The target was the Activator of Hsp90 ATPase homologue 1/2-like C-terminal domain-containing protein from Leptospira.

Target sequence: MNTANQMNHHLSLSLTKTIRSNQERIWEILTTPKYIKEYLYGSEAISEWKEGSSLVFKGVWEGTPYNEKGNILSFQPPHTFKYSYFSAFFGLPDRPENYSIIENKLTFADGLVTIHLTQTGFTTEERRDHSIESWNQCLDIIKGIAEKLD

Starting antibody Fv: VH: EVQLVESGGGLVQPGGSLRLSCAASGFIFSDDYMNWVRQAPGKGLEWVGEIKNKPNSYTTHYAESVKGRFTISRDDSKNSLYLQMNSLKTEDTAVYYCARSNVGFTGGRILIAPFDPWGQGTTVTVSS VL: DIVMTQTPLSLSVTPGQPASISCKSSQSLLNSYGDTLLNWVLQKPGQSPQRLIYELSKRSSGVPDRFSGSGSGTDFTLKISRVEAEDVGVYYCMQNYGLPTFGQGTKLEIK

In silico complex, binder last:
């Protein structure tokens, strides 16, 4: 029986998106604030872009500002971007055990870059399932950006 | 502040064509989805169609009643939304409104707040 | 298409009294996030529509707190705690779970 007020670190998602491009291009899209604003629907990313630095996503929806936060856990251009992530929408106190972990890994073969996106830590299976849908839409936008730039 | 203004309505014969425009100001037009909604005289509201933003490849969706006859487009450089209406029928007679759907991404999910604001409307009359 | 059915279609209310408008959908409007994608729109006489409520119960900016939305899966209610003269108009429920559809409208008048 799931409870909405508990982080479950056994709940995860794993997605892939394959794009005809190069790793440096996809890395630039993933980590550059102007492109993040496109694929995260207006969110402003603020960070020093190095391992250990903070990572903040700011935005406004229906006139109400939001600030979502975390830390970069791994930053290995052009292939690994991993960060912790906390949102008030989780409905949990801001404590380390209540952070989700998001990882993007890039692999390259035969002119194709594959984005391997994982996220671990959800309060319910329903929220994990909706995040799958939302991340797939974000990945489609990333592909569209890459195709336009190439 | 946030404003939408429709134009291009008028009188047209059945089988004719008409193009409506909607000028937007006061928000980042390119970030949001846009819609057309119509209201026949003395009737309720009927959704006509939607166009998504550039990251979503400007994907469009239409009500069955207009599919194949109406085309929605937008020009983000001009903050403008368009409705091309072809093969018009008398039942297309209505006031046509444009409306914004605000889009965000928070808490690991896409959020959509539909139809705010609306424009003032422009009247299309299809009559012989 | 999701069918939205409103009752009553017309309502006359004495100023200062409450009003209640019902809306029923042909299927659940609850998404996988737990959001209910039911909205209320008001069209005042001679004006374009304006959104009052989105996501079941969230008031749009500038909408007085005498307006409240509630409901579950397929049955929804808009309440006005104290009707004022400026509340006259036609109220529509609408859903954005699928391709948007509207109820028939409820005309509110002051008697």
């Amino acid at each position: 029986m799931n409870t909405a007020n508990q982080m479950n670190h056994h709940l995860s998602l794993s997605l892939t998106k394959t794009i005809r491009s190069n790793q440096e291009r996809i890395w630039e899209i993933l980590t550059t604030p102007k492109y993040i604003k496109e694929y995260l629907y207006g969110s402003e990313a603020i960070s020093e872009w190095k391992e250990g630095s903070s990572l903040v996503f700011k935005g406004v929806w229906e006139g109400t500002p939001y600030n979502e936060k975390g830390n970069i856990l791994s930053f290995q251009p052009p292939h690994t971007f991993k960060y912790s992530y906390f949102s008030a929408f989780f409905g949990l106190p801001d404590r380390p055990e209540n952070y989700s972990i998001i990882e993007n890994k890039l692999t390259f073969a035969d002119g194709l870059v594959t984005i391997h996106l994982t996220q671990t830590g959800f309060t319910t299976e329903e929220r994990r399932d909706h995040s799958i849908e939302s991340w797939n839409q974000c990945l489609d936008i990333i592909k569209g950006i890459a195709e336009k730039l190439d | 502040e946030v404003q939408l203004v429709e134009s291009g309505g008028g009188l047209v014969q059945p089988g004719g064509s008409l193009r409506l425009s909607c000028a937007a100001s006061g928000f980042i037009f390119s970030d949001d989805y846009m819609n057309w909604v119509r209201q026949a005289p003395g009737k309720g509201l009927e959704w006509v169609g939607e166009i998504k933003n550039k990251p979503n490849s400007y994907t469009t969706h239409y009500a069955e009643s207009v599919k194949g006859r109406f085309t929605i487009s937008r020009d983000d450089s001009k903050n403008s939304l368009y409705l091309q209406m072809n093969s018009l029928k008398t039942e297309d007679t209505a006031v046509y409104y444009c409306a914004r759907s605000n889009v965000g991404f928070t808490g690991g999910r896409i959020l959509i707040a539909p139809f705010d604001p609306w424009g003032q409307g422009t009247t299309v009359t299809v009559s012989s | 298409d999701i069918v939205m059915t409103q009752t009553p279609l017309s309502l006359s209310v004495t100023p200062g009294q409450p009003a209640s408008i019902s809306c029923k959908s042909s299927q659940s409007l609850l998404n996988s996030y737990g959001d209910t994608l039911l909205n209320w729109v008001l069209q005042k006489p001679g004006q374009s529509p304006q959104r009052l409520i989105y996501e079941l119960s969230k008031r749009s900016s500038g909408v007085p707190d005498r307006f409240s939305g509630s409901g579950s899966g397929t049955d929804f209610t808009l309440k006005i705690s104290r009707v004022e003269a400026e509340d006259v108009g036609v109220y529509y429920c609408m859903q954005n779970y699928g391709l948007p559809t509207f109820g028939q409208g409820t005309k509110l008048e002051i008697k």

All structures and effects on binding described here were inferred by computation, and none was measured.

The first design made the replacement H:Thr106Arg in CDR-H3, and computed binding went up sharply. (H: and L: mark the antibody's heavy and light chains, target residues have no prefix, and each chain is numbered sequentially.) Threonine had rested against Tyr66 and Phe89. Arginine kept those contacts, reached Trp61 and formed a salt bridge with Glu68. Its long aliphatic stem and charged tip probably suited a site where aromatic rings lay beside a carboxylate. This design became the parent, the basis for subsequent replacements.

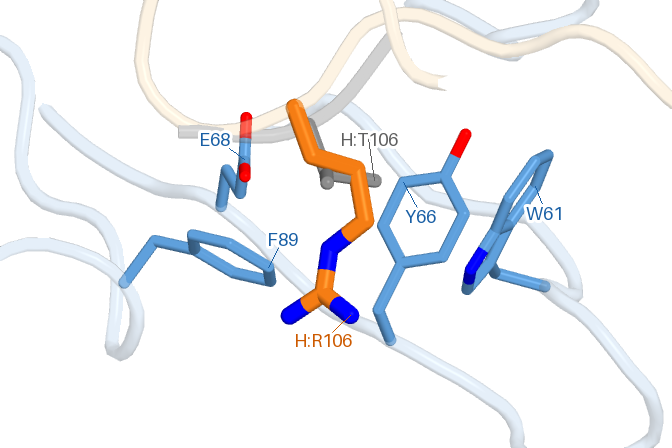
H:Thr106Arg is shown with the old side chain in gray, the new one in orange, and the target's Trp61, Tyr66, Glu68 and Phe89 in blue. Throughout, dashed lines are the polar contacts of just the one model drawn; the text follows the consensus of the predictions, so the two can differ.

With H:Pro55Val in CDR-H2, the design scored below the parent. Proline had touched Ile141, while valine touched both Ile141 and Glu38, so the contacts did not explain the decline. The proline ring restricts the backbone and may have helped to hold the loop in shape.

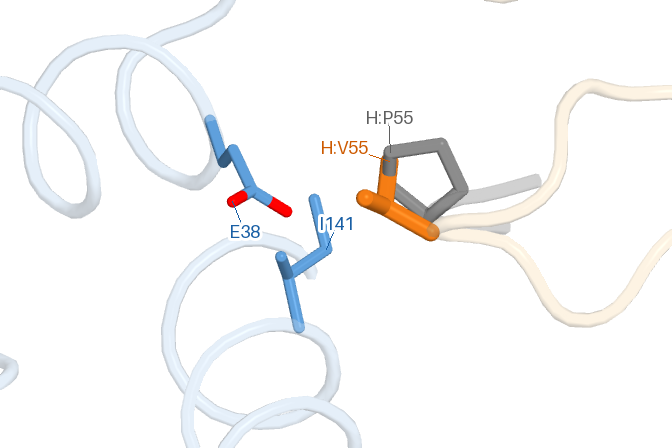
H:Pro55Val appears beside the target's Glu38 and Ile141.

H:Ile110Leu in CDR-H3 made the modelled interaction weaker. Either isomer lay against Tyr41, Ser134 and Gln137 and made a backbone hydrogen bond to Ser134. Since the partners were unchanged, the preference may have come from shape: isoleucine branches closer to the backbone than leucine and fills space differently.

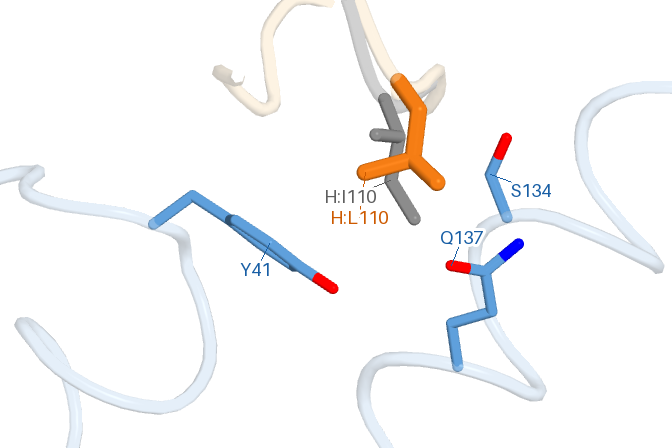
H:Ile110Leu is drawn with Tyr41, Ser134 and Gln137 of the target.

When H:Gly104Ile was introduced in CDR-H3, computed binding went down steeply. Glycine had only grazed Tyr41 and Trp61, and the isoleucine design could not be placed reliably on the target, leaving no new contacts to interpret. The loop may have lacked room for a side chain here, or needed a backbone conformation that glycine adopts most easily.

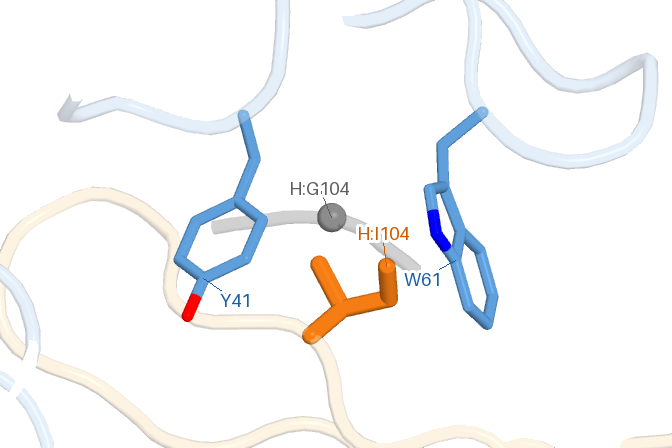
The site of H:Gly104Ile is shown near the target's Tyr41 and Trp61.

The design carrying H:Leu111Met, also in CDR-H3, scored below the parent. Methionine met the same rings as leucine, those of Trp61 and Phe89. Both residues are hydrophobic, but the flexible, unbranched methionine perhaps fitted this aromatic surface less snugly, or lost more freedom in settling against it.

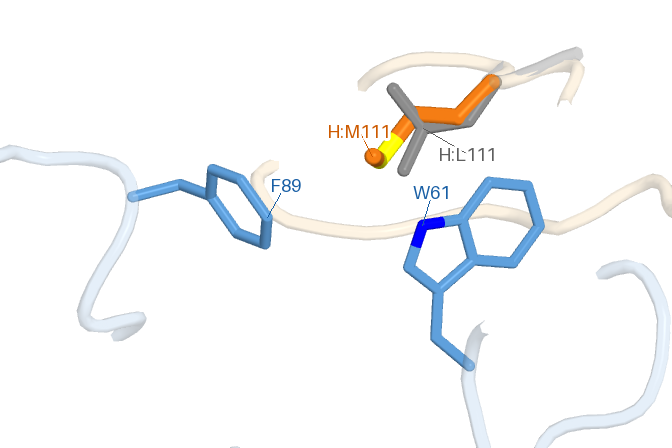
H:Leu111Met is seen alongside the target's Trp61 and Phe89.

After the CDR-H3 replacement H:Asn102Arg, the modelled interaction got weaker. Asparagine had leaned on Trp61 and hydrogen-bonded to Glu62; arginine kept the ring contact and made a salt bridge to the glutamate instead. The framework residue L:Arg51 had paired with Glu62 from the start, so another positive charge may have offered too little to repay its bulk and the cost of shedding water.

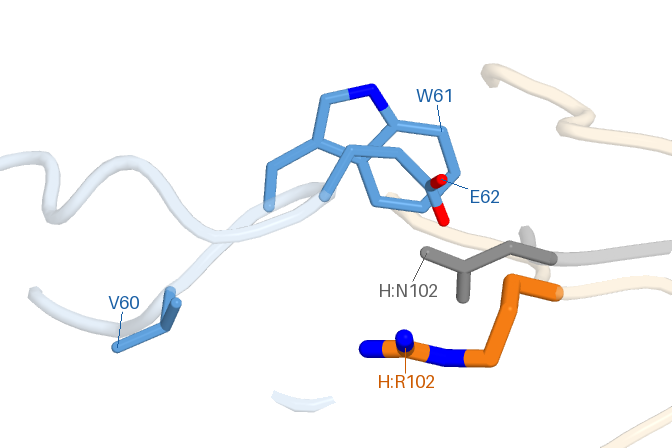
H:Asn102Arg is displayed with target residues Val60, Trp61 and Glu62.

H:Gly107Val in CDR-H3 put the design far below the parent. The glycine backbone had hydrogen-bonded to Glu68 and Tyr85. Valine gave up those bonds and pressed against Phe57, Tyr85, Ile102 and Trp135. Although H:Asn53 gained a hydrogen bond to Tyr41, H:Phe105 lost contact with Trp135, H:Ile110 with Tyr41, and H:Leu111 with Phe89. The new hydrophobic contacts apparently came at the expense of the surrounding loop's fit.

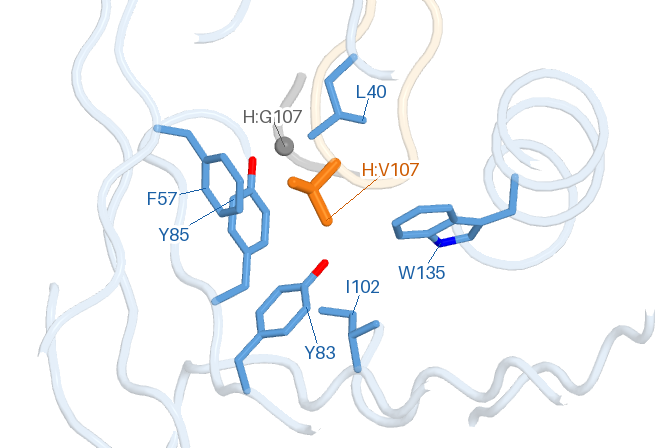
H:Gly107Val is shown among the target's Leu40, Phe57, Tyr83, Tyr85, Ile102 and Trp135, with the parent superimposed on the new pose.

With H:Ser101Val, at the base of CDR-H3, computed binding went up. Neither residue made a lasting contact with the target, so the effect was presumably indirect, perhaps a steadying of the loop by the β-branched valine. Elsewhere, H:Asp31 gained a salt bridge with Lys37 and the H:Gly107 backbone a hydrogen bond to Ser87, while H:Phe105 lost contact with Tyr41 and Ser134. This design, carrying both H:Val101 and H:Arg106, became the parent.

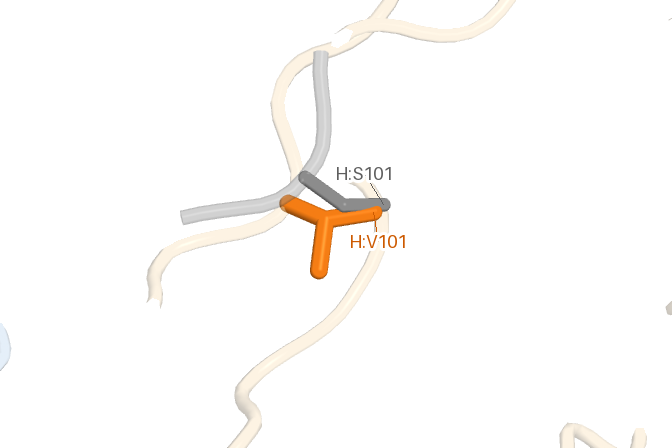
H:Ser101Val is shown alone, with no target residue near enough to draw.

The CDR-H3 replacement H:Gly108Asn made the modelled interaction much weaker. Glycine had bonded through its backbone to Tyr85 and Ser131. Asparagine retained the Ser131 bond and formed a hydrogen bond to Gln119, but merely rested against Tyr85. The antibody also shifted on the target, gaining contacts at Glu133 and Gln137 and losing others at Lys37, Tyr41 and Ile141. This suggested that the added side chain could not be housed in the parent's pose.

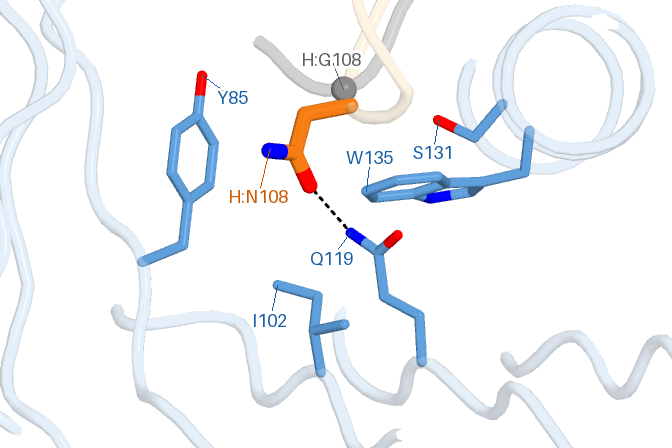
H:Gly108Asn appears with the target's Tyr85, Ile102, Gln119, Ser131 and Trp135.

In CDR-H2, H:Lys54Trp left computed binding about where it was. Lysine had scarcely reached Lys148, whereas tryptophan lay on a helix at Ile141 and Gly144. Some packing was added around Tyr41 and Ser134, but polar links to Lys37, Tyr41 and Ser87 disappeared. Gains and losses may have cancelled, and the parent was retained.

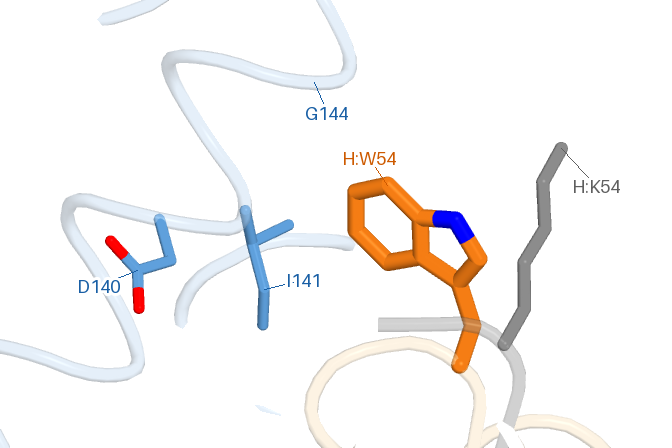
H:Lys54Trp is drawn beside the target's Asp140, Ile141 and Gly144, with the parent overlaid on the new pose.

A design with H:Gly104Tyr in CDR-H3 scored far below the parent. In place of glycine's faint contact with Tyr41 and Trp61, there was no dependable model of the complex to inspect. An aromatic side chain had now fared like the aliphatic isoleucine, which pointed to bulk or backbone geometry as the likely constraint.

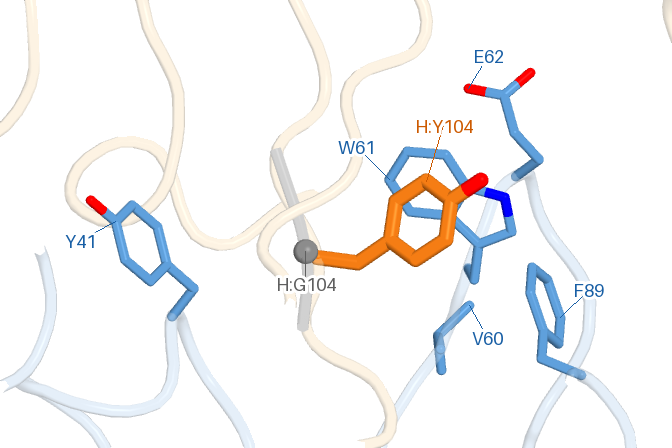
H:Gly104Tyr is superimposed on the parent's pose, with target residues Tyr41, Val60, Trp61, Glu62 and Phe89.

The modelled interaction was essentially unchanged by H:Leu111Ile in CDR-H3. Isoleucine sat against Trp61 and Phe89 as leucine had. Taken with the methionine result, this suggested that the aromatic patch preferred a branched aliphatic side chain, with little regard for where the branch lay. Leucine stayed in the parent.

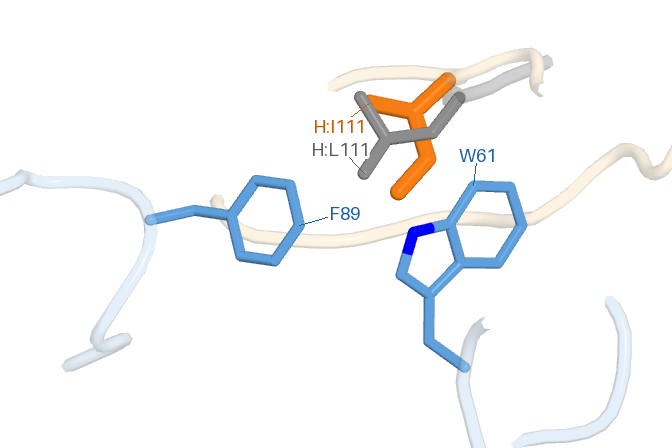
H:Leu111Ile is shown next to Trp61 and Phe89 of the target.

H:Gly107Ala in CDR-H3 sent computed binding down sharply. Alanine kept the backbone hydrogen bond to Tyr85 and touched Phe89 and Phe90, but glycine's bonds to Glu68 and Ser87 were lost, as was the neighbouring bond from H:Gly108 to Tyr85. As with valine, nonpolar contact displaced backbone hydrogen bonding. Even a methyl group seemed to be more than this close approach could accommodate.

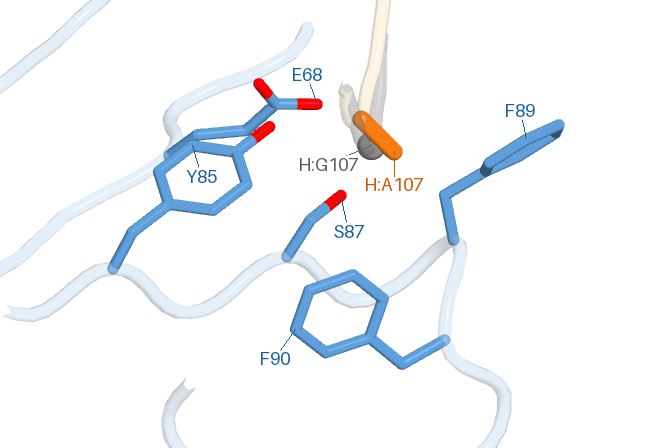
H:Gly107Ala is seen among the target's Glu68, Tyr85, Ser87, Phe89 and Phe90.

The design with L:Gly34Asp in CDR-L1 scored about level with the parent. Glycine had only brushed Glu126, and aspartate brought a negative charge close to that carboxylate. Any repulsion was evidently small, possibly because water screened the charges at the edge of the interface. The replacement was not carried forward.

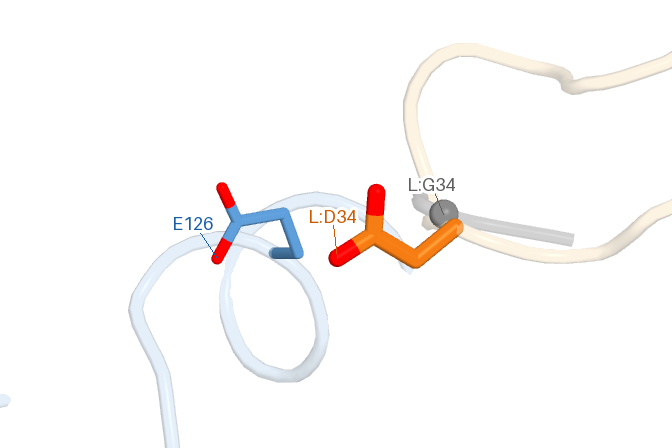
L:Gly34Asp is drawn with the target's Glu126.

Reversing a charge in CDR-H3 through H:Arg109Glu made no appreciable difference to computed binding. Arginine had lain against His130 and the like-charged Arg127. Glutamate formed a salt bridge with Arg127, hydrogen-bonded to His130 and also touched Phe89 and Ser131. The local chemistry looked more complementary, but the cost of desolvating a carboxylate, or the loss of polar links to Lys37, Tyr41 and Ser87, may have offset it. The parent kept its arginine.

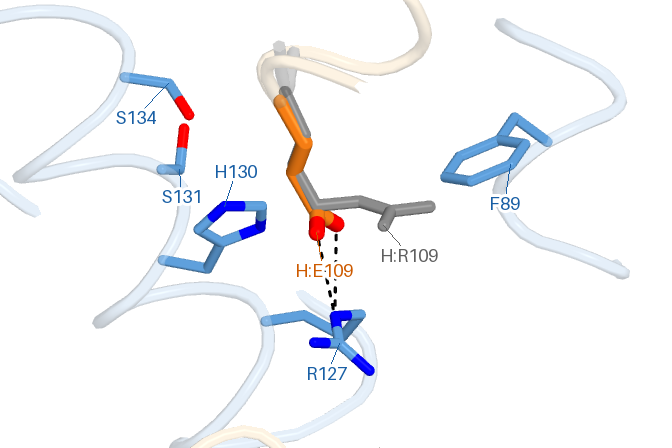
H:Arg109Glu appears with target residues Phe89, Arg127, His130, Ser131 and Ser134.

When H:Asn102Arg was made again, now beside H:Val101, the modelled interaction got much weaker. Arginine once more stayed on Trp61 and exchanged the hydrogen bond to Glu62 for a salt bridge. Packing was gained at Tyr41 and Phe89, but H:Asp31 lost its bridge to Lys37 and H:Gly107 its bond to Ser87. In both backgrounds, the compact neutral amide appeared to fit better than the long cation.

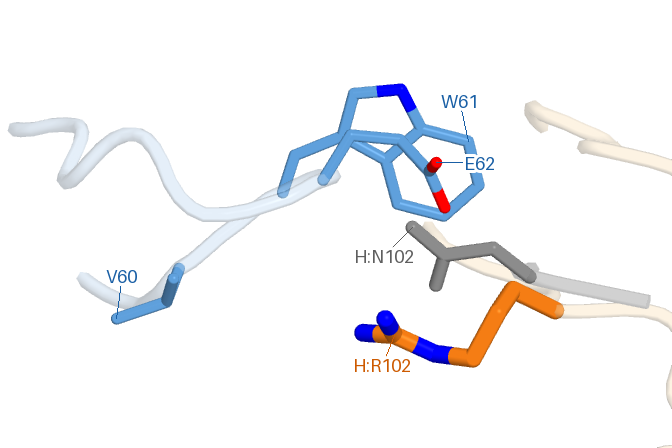
H:Asn102Arg is shown in the H:Val101 background with the target's Val60, Trp61 and Glu62.

The best design overall combined H:Thr106Arg with H:Ser101Val. It scored far above the starting antibody, and its interface was predicted with confidence.

Final Fv: VH: EVQLVESGGGLVQPGGSLRLSCAASGFIFSDDYMNWVRQAPGKGLEWVGEIKNKPNSYTTHYAESVKGRFTISRDDSKNSLYLQMNSLKTEDTAVYYCARVNVGFRGGRILIAPFDPWGQGTTVTVSS VL: DIVMTQTPLSLSVTPGQPASISCKSSQSLLNSYGDTLLNWVLQKPGQSPQRLIYELSKRSSGVPDRFSGSGSGTDFTLKISRVEAEDVGVYYCMQNYGLPTFGQGTKLEIK

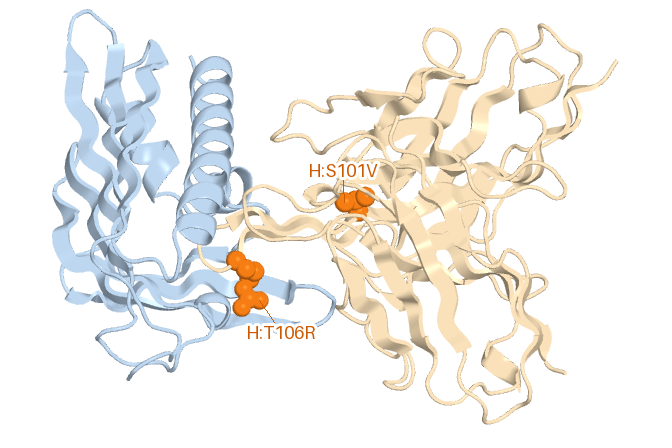
The whole final complex is shown with the target in pale blue, the antibody in pale orange, and H:Val101 and H:Arg106 as orange spheres.

Against this target, the predictions favored an interface carried mainly by CDR-H3. Arginine at H:106 could both lie along Trp61, Tyr66 and Phe89 and pair with Glu68, while valine at H:101 seemed to help indirectly. Glycine was preferred at H:107 and H:108, whose backbones together bonded to Glu68, Tyr85, Ser87 and Ser131, and also at H:104, despite its minimal contact. Around these, the predictions favored a compact amide at H:102, isoleucine at H:110, leucine or isoleucine at H:111, and proline at H:55 in CDR-H2. H:Phe105 on Leu40, Trp135 and Cys138, L:Tyr33 on the helix around His130, and L:Arg51 at Glu62 also belonged to the modelled interface, although no alternatives to them were tried.

The predictions argued most strongly against adding side chains at H:104, H:107 or H:108, and they also disfavored arginine at H:102, leucine at H:110, methionine at H:111 and valine at H:55. The replacements tried at H:54, H:109 and L:34 were tolerated without benefit. An added salt bridge or hydrophobic contact was not by itself enough to raise computed binding, which appeared to depend first on preserving the close fit of the CDR-H3 backbone.